# Fitting a nanobody to a response regulator

A proline sits directly after a lysine in a surface loop of our target, a response regulator from Sphingobacteriaceae. Nearby, a helix mixes nonpolar and charged side chains. The binder is a nanobody with three variable loops, CDR1, CDR2 and CDR3. All structures and outcomes here are computed predictions, and none comes from an experiment.

Target sequence: MIDTNIEQQTICVIDDDKIQHFTIEKSIQMQGLTRNMICFENGEEAMTFFSTNTANASLLPDIIFLDINMPVVNGWQFLKQYELIKDQIKKEIKIYVVSSSINDSEIDQANSNIHVSGFLSKPLKPEKLREICTL

Starting binder: QVQLQESGGGLVQAGGSLRLSCAASGRTDGIYAMAWFRQTPGKEREFVAAILIEEGDTLYADSVKGRLTISRGNAKNTVSLQMNVLKPDDTAVYYCAAQDLARGRMNYYWGQGTQVTVSS

Predicted structure:
Amino acid sequence: MIDTNIEQQTICVIDDDKIQHFTIEKSIQMQGLTRNMICFENGEEAMTFFSTNTANASLLPDIIFLDINMPVVNGWQFLKQYELIKDQIKKEIKIYVVSSSINDSEIDQANSNIHVSGFLSKPLKPEKLREICTL
Amino acid sequence: QVQLQESGGGLVQAGGSLRLSCAASGRTDGIYAMAWFRQTPGKEREFVAAILIEEGDTLYADSVKGRLTISRGNAKNTVSLQMNVLKPDDTAVYYCAAQDLARGRMNYYWGQGTQVTVSS
């Protein structure tokens, strides 16, 4: 029996690099993980989506991969704005901060944020993506 | 540290075909994706197509699906863009790009570009 109510995990990628969207999408597909994916190219568009849909938990993602270095609203600014609306959201959303470089300052900043579940380097390795998506 | 060299641009009649090539040289063992972008005067650079070097999976902009094909070339870290049924709107400078990981950093490299001109 195939249960048509199988919960599909929704992954959100907030990154101005379309190749990163593509890399994550293909890794999800190749590993047989969920294919529900929402992509934003900047933090402003992403925050508008979240702010508009706080009452609609089923429309919101379960996991966010958030790039730090984006134009308009960067990843740290997104996190500050997210805190203002977090209490209105009726689901747990795990946020992973993603960076093209590894430095202690970014790691410390990510680890000190109560909304951040982890810090990842680009490109997101398939095994790490699988671990995150199967928690 | 990665150098990209495009080739194959030129003048072609509408409806015709061209094949662009891009070869990466230098420190290429970390390249995981290569891509084509294009730019017309006065506009921002537009994504065209990308390929994951090891996996071979491809991504296309909606505007070029079915007409343009990105593929890996015969040589390692070489990609090509087969361009068919070309339209005047495809006229642009085409840039090759590559992404790699070096010393825990993701790097993005660009070629110098090759002109494609499609005459009516």

Numbering is sequential along each chain, not an antibody scheme. Each step makes substitutions in the best binder so far, called the template, and is judged against it. The starting binder has no reliably predicted position on the target.

## Step 1

Problem: What comes of changing tyrosine 32 to leucine in CDR1, with glutamine 99 to phenylalanine and arginine 105 to threonine in CDR3?

Solution: The predicted effect is negative. Neither design is placed reliably, so contacts cannot explain why. The starting binder remains the template.

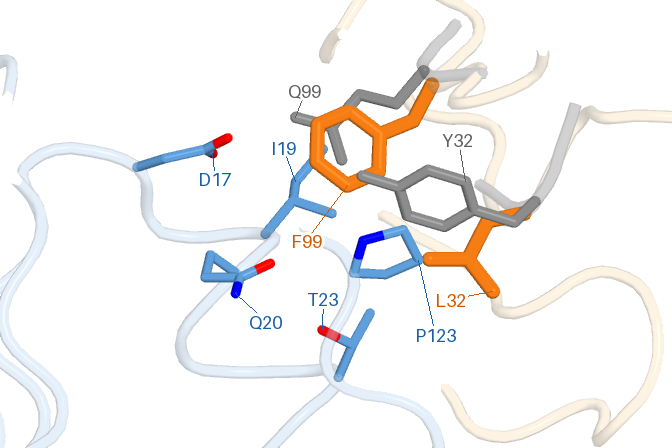
Glutamine 99 to phenylalanine and tyrosine 32 to leucine near target Ile19, Thr23 and Pro123, with old side chains gray, new ones orange and target residues blue. Here and below, any dashes link polar atoms that lie close in one sampled model; the description keeps to bonds found in a majority of the models.

## Step 2

Problem: What about alanine 50 to serine and threonine 58 to lysine in CDR2, plus arginine 105 to lysine in CDR3?

Solution: The modelled interface deteriorates. The substitutions add a hydroxyl and a positive charge, but placement stays uncertain and they are dropped.

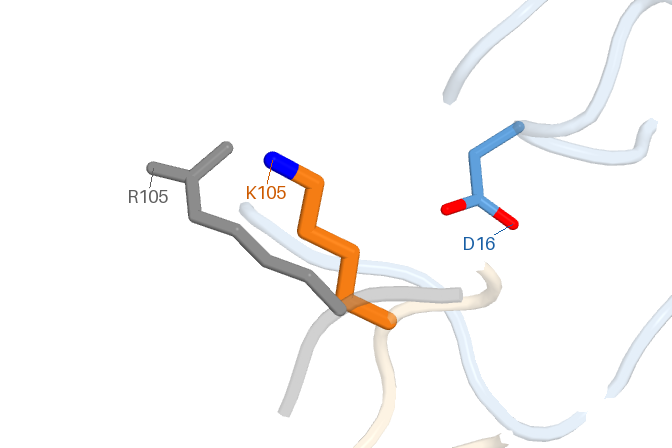
Arginine 105 to lysine near target Asp16, with the earlier binder overlaid on the new pose.

## Step 3

Problem: How does CDR2 respond to changing leucine 52 to tyrosine and threonine 58 to leucine?

Solution: The predicted effect is negative, and the template stands. These larger side chains still give no dependable arrangement to interpret.

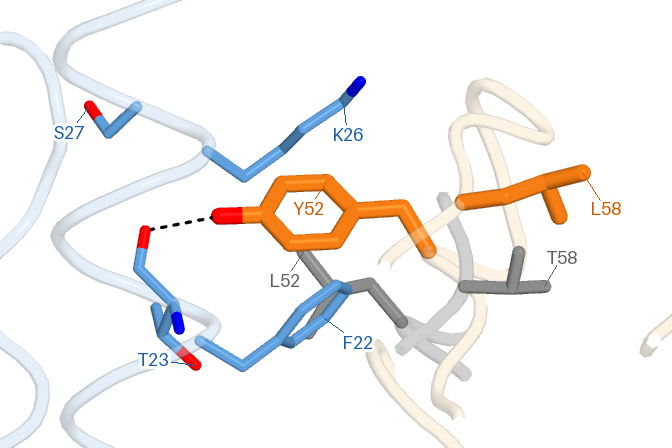
Leucine 52 to tyrosine and threonine 58 to leucine near target Phe22, Thr23 and Lys26.

## Step 4

Problem: What follows from changing glycine 104 to arginine in CDR3?

Solution: The modelled interface improves greatly. The binder now takes a defined position, with its Arg104 grazing target Ser121, Lys122 and Lys125. Such light contact hardly explains so large a gain, though replacing flexible glycine may also restrict the loop's shape. This variant becomes the template.

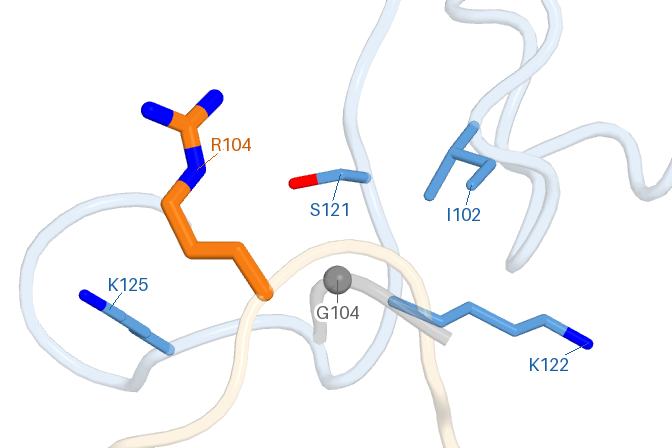
Glycine 104 to arginine near target Ser121, Lys122 and Lys125.

## Step 5

Problem: Suppose CDR3 changes arginine 105 to aspartate, methionine 106 to glutamine and asparagine 107 to leucine. What happens?

Solution: The predicted effect is positive, and all three are kept. Binder Asn107 rested against target Lys122, while Leu107 also reaches target Gln20 and Pro123. Binder position 105 loses a backbone hydrogen bond to target Lys122 and loosens from target Ile102, and position 106 stays peripheral. Leucine's nonpolar packing may outweigh those losses, but its contribution is not isolated.

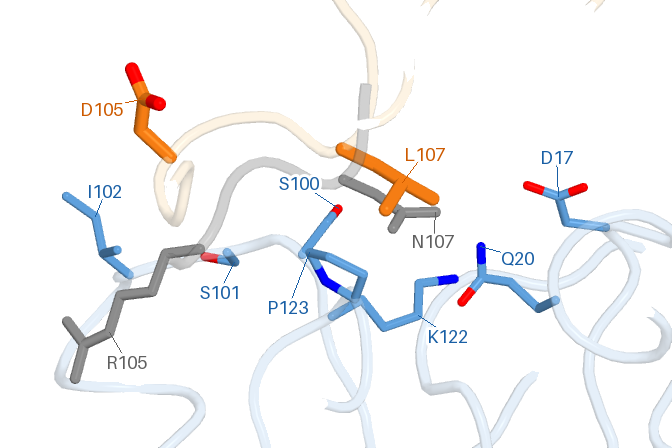
Asparagine 107 to leucine and arginine 105 to aspartate near target Gln20, Ile102, Lys122 and Pro123.

## Step 6

Problem: What results from alanine 33 to valine in CDR1, glutamate 54 to aspartate in CDR2 and leucine 101 to tyrosine in CDR3?

Solution: The modelled interface improves, giving a new template. Binder Val33 meets target Ile19 and Thr23, where alanine had no lasting contact. Binder Tyr101 retains leucine's contacts with target Pro123 and Pro126 and adds Lys125, while binder Tyr32 settles against target Pro123. Binder position 54 makes no lasting contact either way. Fuller coverage of both helix and loop is a plausible cause.

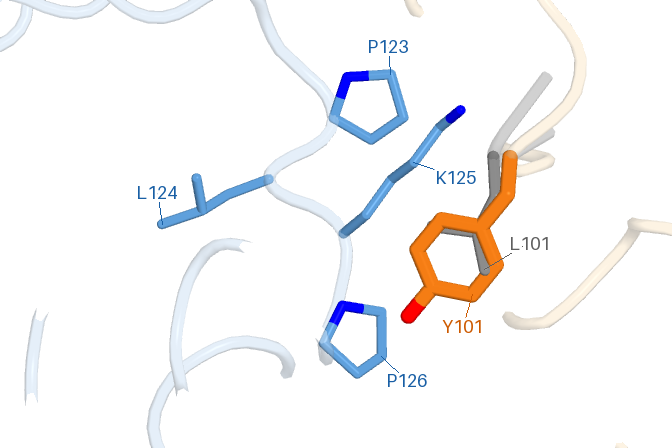
Leucine 101 to tyrosine near target Pro123, Lys125 and Pro126.

## Step 7

Problem: What if CDR3 changes glutamine 99 to phenylalanine and returns tyrosine 101 to leucine?

Solution: The predicted effect is strongly negative, so neither stays. Binder Gln99 brushed target Asp17, Ile19 and Gln20, whereas Phe99 presses on target Thr23 and Pro123. Binder Val33 and Tyr32 lose those same partners, respectively, suggesting that the ring displaces them. Binder position 101 also loses target Lys125, so the blame may be shared.

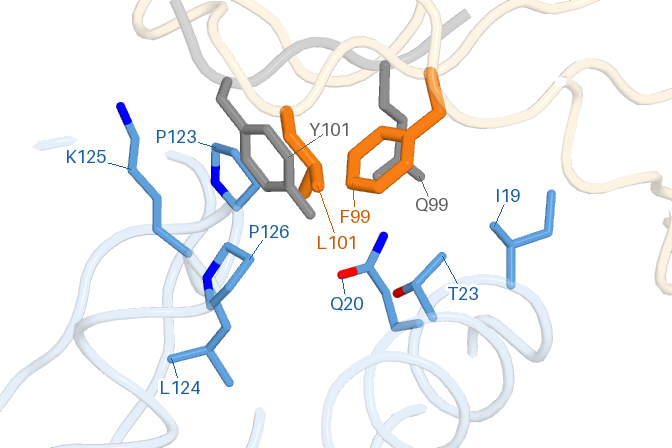
Tyrosine 101 to leucine and glutamine 99 to phenylalanine near target Thr23, Pro123 and Lys125.

## Step 8

Problem: How does leucine 107 to phenylalanine, alone in CDR3, fare?

Solution: The modelled interface deteriorates, and leucine stays. The ring keeps contact with target Lys122 and Pro123 and adds target Ser100. These contacts do not explain the decline, but they show that touching more residues need not help.

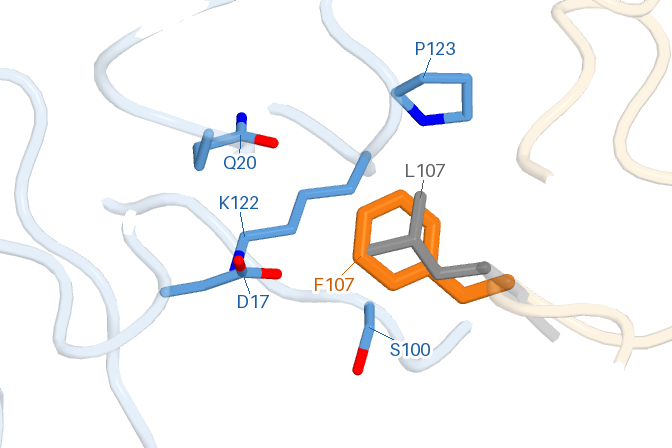
Leucine 107 to phenylalanine near target Ser100, Lys122 and Pro123.

## Step 9

Problem: What do alanine 35 to arginine in CDR1 and leucine 107 to valine in CDR3 do together?

Solution: Their predicted effect is strongly negative, and both are discarded. The binder can no longer be placed reliably. Its Ala35 lay at the edge of target Ile19, where a long, charged arginine may not fit. Valine may also be too short to replace leucine against target Lys122 and Pro123.

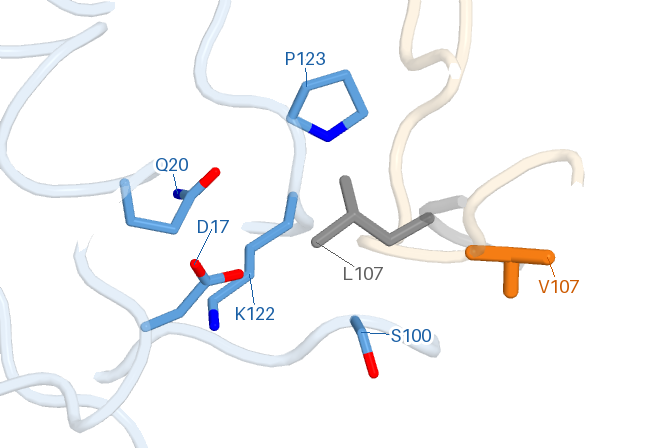
Leucine 107 to valine near target Lys122 and Pro123, with the variant overlaid on the template's pose.

## Step 10

Problem: Consider alanine 50 to valine and aspartate 57 to arginine in CDR2, with tyrosine 101 to tryptophan in CDR3. Which way does it go?

Solution: The modelled interface deteriorates, leaving the template as it is. Binder Asp57 formed a salt bridge with target Lys26, and arginine puts a like charge there, probably a penalty. Binder Val50 adds target Phe22 to its Ile19 contact, but binder Val33 loses target Ile19 and Thr23. Tryptophan touches the same residues as tyrosine.

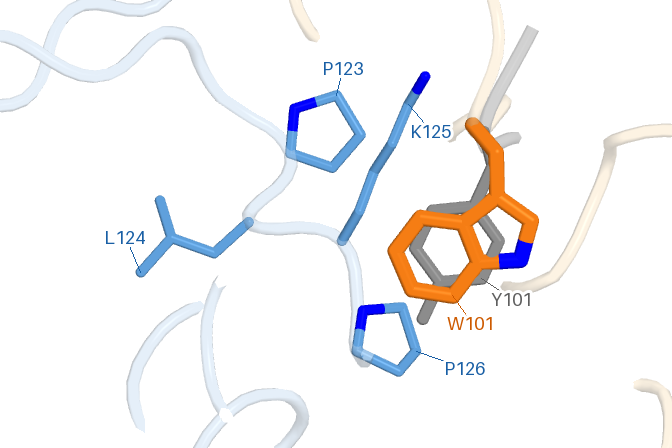
Tyrosine 101 to tryptophan near target Pro123, Lys125 and Pro126.

## Step 11

Problem: What is the effect of tyrosine 32 to phenylalanine in CDR1 and aspartate 100 to serine in CDR3?

Solution: The predicted effect is positive, and both enter the template. Binder position 32 still lies against target Thr23 and Pro123, and binder position 100 still skims that proline. Binder Leu107 gains contact with the target's own Ser100. Removing a hydroxyl and a charge may make the area around the nonpolar proline easier to bury.

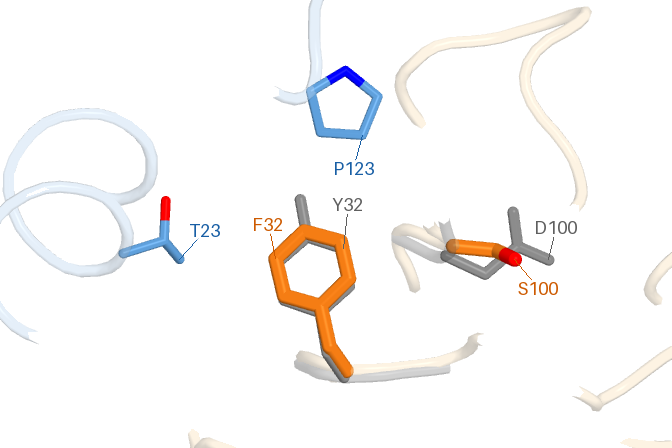
Tyrosine 32 to phenylalanine and aspartate 100 to serine near target Thr23 and Pro123.

## Step 12

Problem: What happens with alanine 35 to asparagine in CDR1, leucine 59 to isoleucine in CDR2 and tyrosine 101 to arginine in CDR3?

Solution: The modelled interface deteriorates sharply, and the variant is set aside. The binder sits differently: its position 35 leaves target Ile19 to hydrogen-bond with Lys26, and its position 59 shifts from target Lys18 and Phe22 to Phe22, Lys26 and Met30. Binder Arg101 lands near the like charge of target Lys18. Losing tyrosine's packing against the target prolines may encourage this rearrangement.

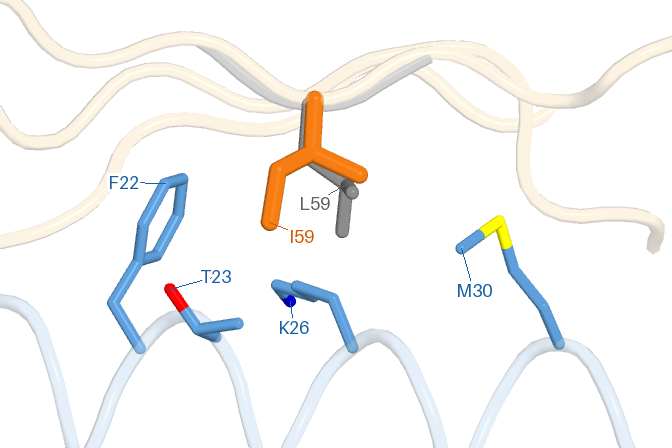
Leucine 59 to isoleucine near target Phe22, Lys26 and Met30, with the earlier binder overlaid on the new pose.

## Step 13

Problem: How does CDR3 take glutamine 99 to lysine, arginine 104 to tryptophan and leucine 107 to methionine?

Solution: A large negative effect is predicted, so none is retained. In the template, Arg104 hydrogen-bonds to target Ser121 and the Pro123 backbone, and Leu107 lies along the same target loop. Neither replacement keeps a lasting contact. Binder Val33 also loses target Thr23, and binder Leu59 loses target Lys18. A new salt bridge from binder Lys99 to target Asp17 apparently cannot compensate.

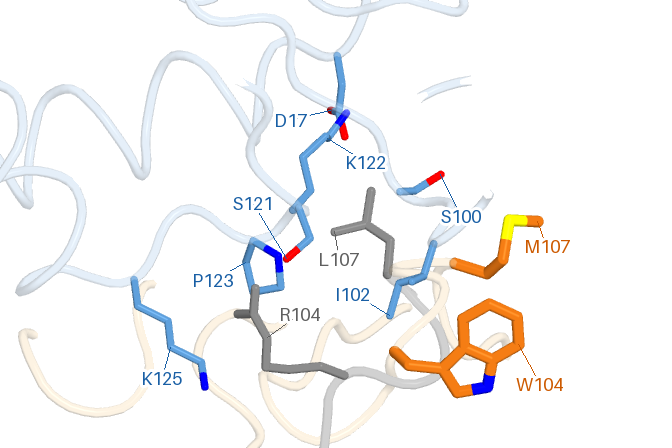
Leucine 107 to methionine and arginine 104 to tryptophan near target Ser121, Lys122 and Pro123.

## Step 14

Problem: Where do valine 33 to glutamate in CDR1 and leucine 107 to serine in CDR3 lead?

Solution: The modelled interface deteriorates severely, and the template holds. No trustworthy placement remains. Valine covered target Ile19 and Thr23, and leucine covered target Ser100, Lys122 and Pro123. A charged side chain and a small polar one probably suit these packing roles poorly.

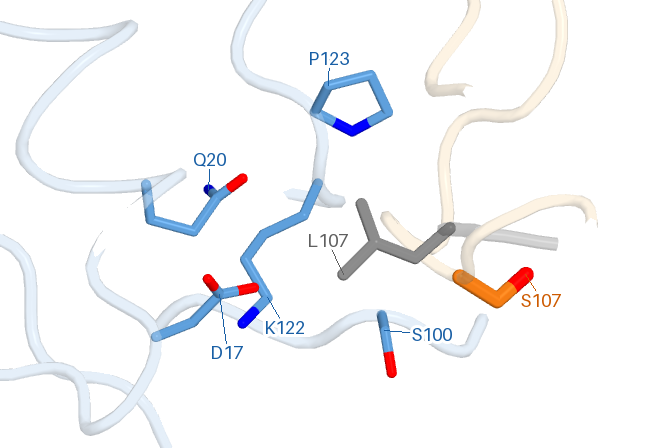
Leucine 107 to serine near target Ser100, Lys122 and Pro123, with the variant overlaid on the template's pose.

## Step 15

Problem: What does leucine 107 to phenylalanine in CDR3 do in the current template?

Solution: The predicted effect is about neutral, and leucine is retained. The ring keeps leucine's partners and adds target Gln20, while binder Arg103 gains hydrogen bonds to the backbone of target Ser100 and Lys122. The contrast with step 8 suggests that this substitution's cost depends on the surrounding binder residues.

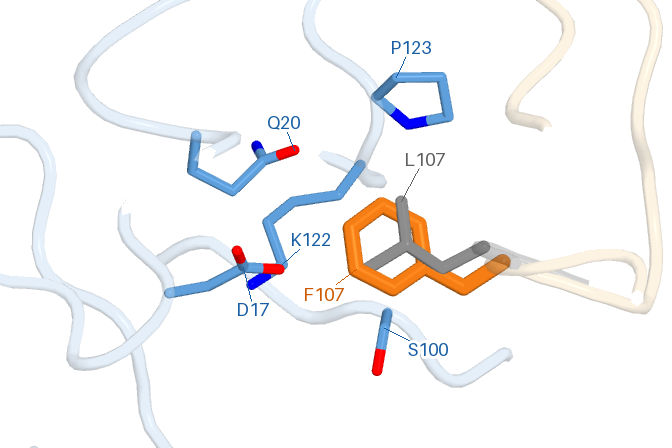
Leucine 107 to phenylalanine near target Gln20, Ser100, Lys122 and Pro123.

## Step 16

Problem: What about alanine 35 to valine in CDR1, aspartate 57 to histidine in CDR2 and glutamine 99 to aspartate in CDR3?

Solution: Together they have a negative predicted effect and are dropped. Binder Val35 and Asp99 sit more firmly against target Ile19 and Pro123, respectively. However, binder Ala50 trades target Ile19 for Phe22, binder Leu59 loses target Lys18, and binder Leu107 loses target Pro123. Histidine still touches target Phe22 and Lys26 but lacks the salt bridge, a possible cause shared with step 10.

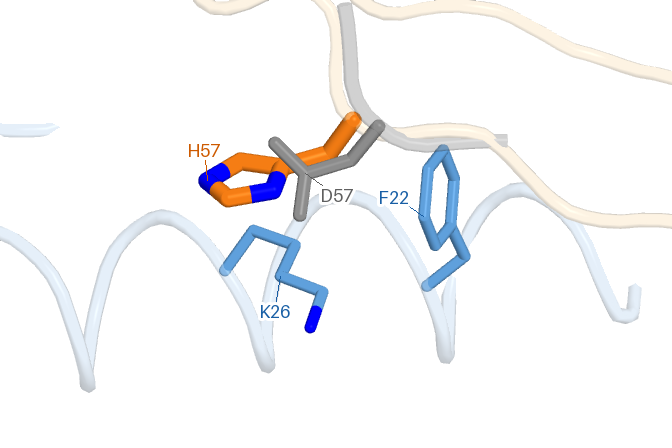
Aspartate 57 to histidine near target Phe22 and Lys26.

## Step 17

Problem: What follows from threonine 58 to serine in CDR2, with glutamine 99 to histidine and leucine 107 to alanine in CDR3?

Solution: The modelled interface deteriorates greatly, and nothing carries forward. Binder positions 58 and 99 make only glancing contacts before and after. Alanine loses leucine's hold on target Ser100, Lys122 and Pro123, the likeliest explanation, although it is not tested alone.

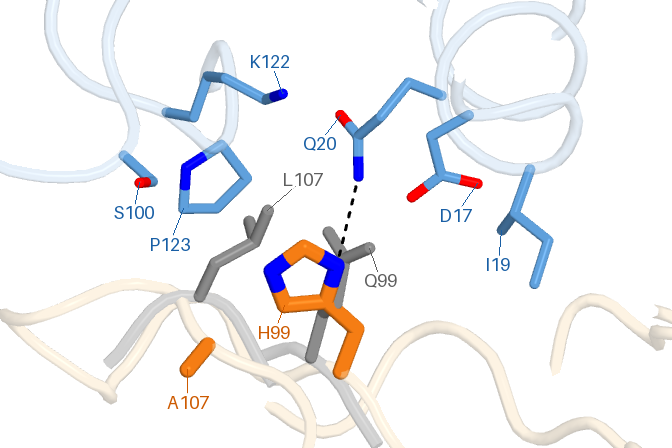
Leucine 107 to alanine and glutamine 99 to histidine near target Ser100, Lys122 and Pro123.

## Step 18

Problem: How does the binder respond to arginine 104 to lysine in CDR3?

Solution: The predicted effect is roughly neutral, so arginine stays. Lysine loses the hydrogen bonds to target Ser121 and Pro123, but also leaves the like charge of target Lys125. Meanwhile, binder Arg103 gains hydrogen bonds to the backbone of target Ser100 and Lys122, which may compensate.

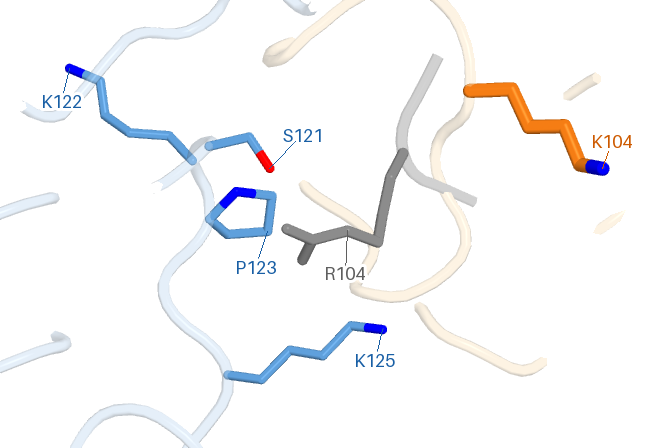
Arginine 104 to lysine near target Ser121, Pro123 and Lys125.

## What this target wants

The best design is the template from step 11, which accumulates the substitutions of steps 4, 5, 6 and 11. Its interface is confidently modelled, and its predicted improvement over the start is large.

Final binder: QVQLQESGGGLVQAGGSLRLSCAASGRTDGIFVMAWFRQTPGKEREFVAAILIDEGDTLYADSVKGRLTISRGNAKNTVSLQMNVLKPDDTAVYYCAAQSYARRDQLYYWGQGTQVTVSS

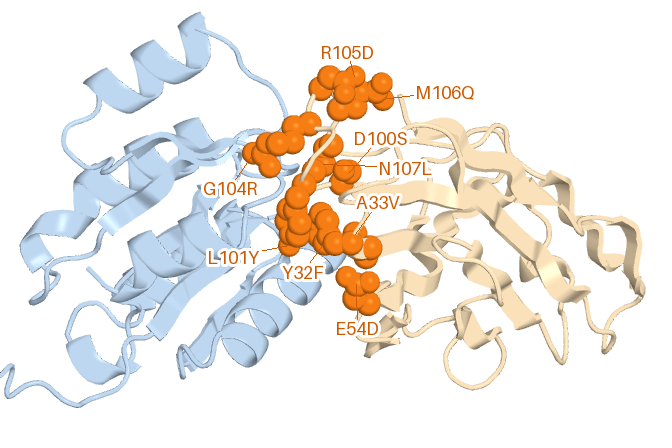
The whole final complex, with the target pale blue, the binder pale orange and side chains that differ from the start as orange spheres.

Along the target helix, the predictions favor nonpolar coverage. Binder Val33, Ala50 and framework Phe37 and Phe47 surround target Ile19, as does binder Tyr108, which also hydrogen-bonds to target Asp17. Binder Leu52 and Leu59 cover target Phe22. An acidic side chain at binder position 57 appears to suit target Lys26.

Around target Pro123, they favor aromatic rings at binder positions 32 and 101 and leucine at 107, where phenylalanine at best ties. At binder position 104, arginine far outperforms glycine, yet lysine does about as well as arginine, so those particular hydrogen bonds seem replaceable.

The predictions disfavor designs with a short side chain at binder position 107, a charge at 33, anything larger than alanine at 35, or a replacement for Asp57 or Gln99. These warnings are tentative, because each comes from substitutions made in combination. Overall, the predictions favor added packing that leaves the binder's existing contacts with both helix and loop largely in place.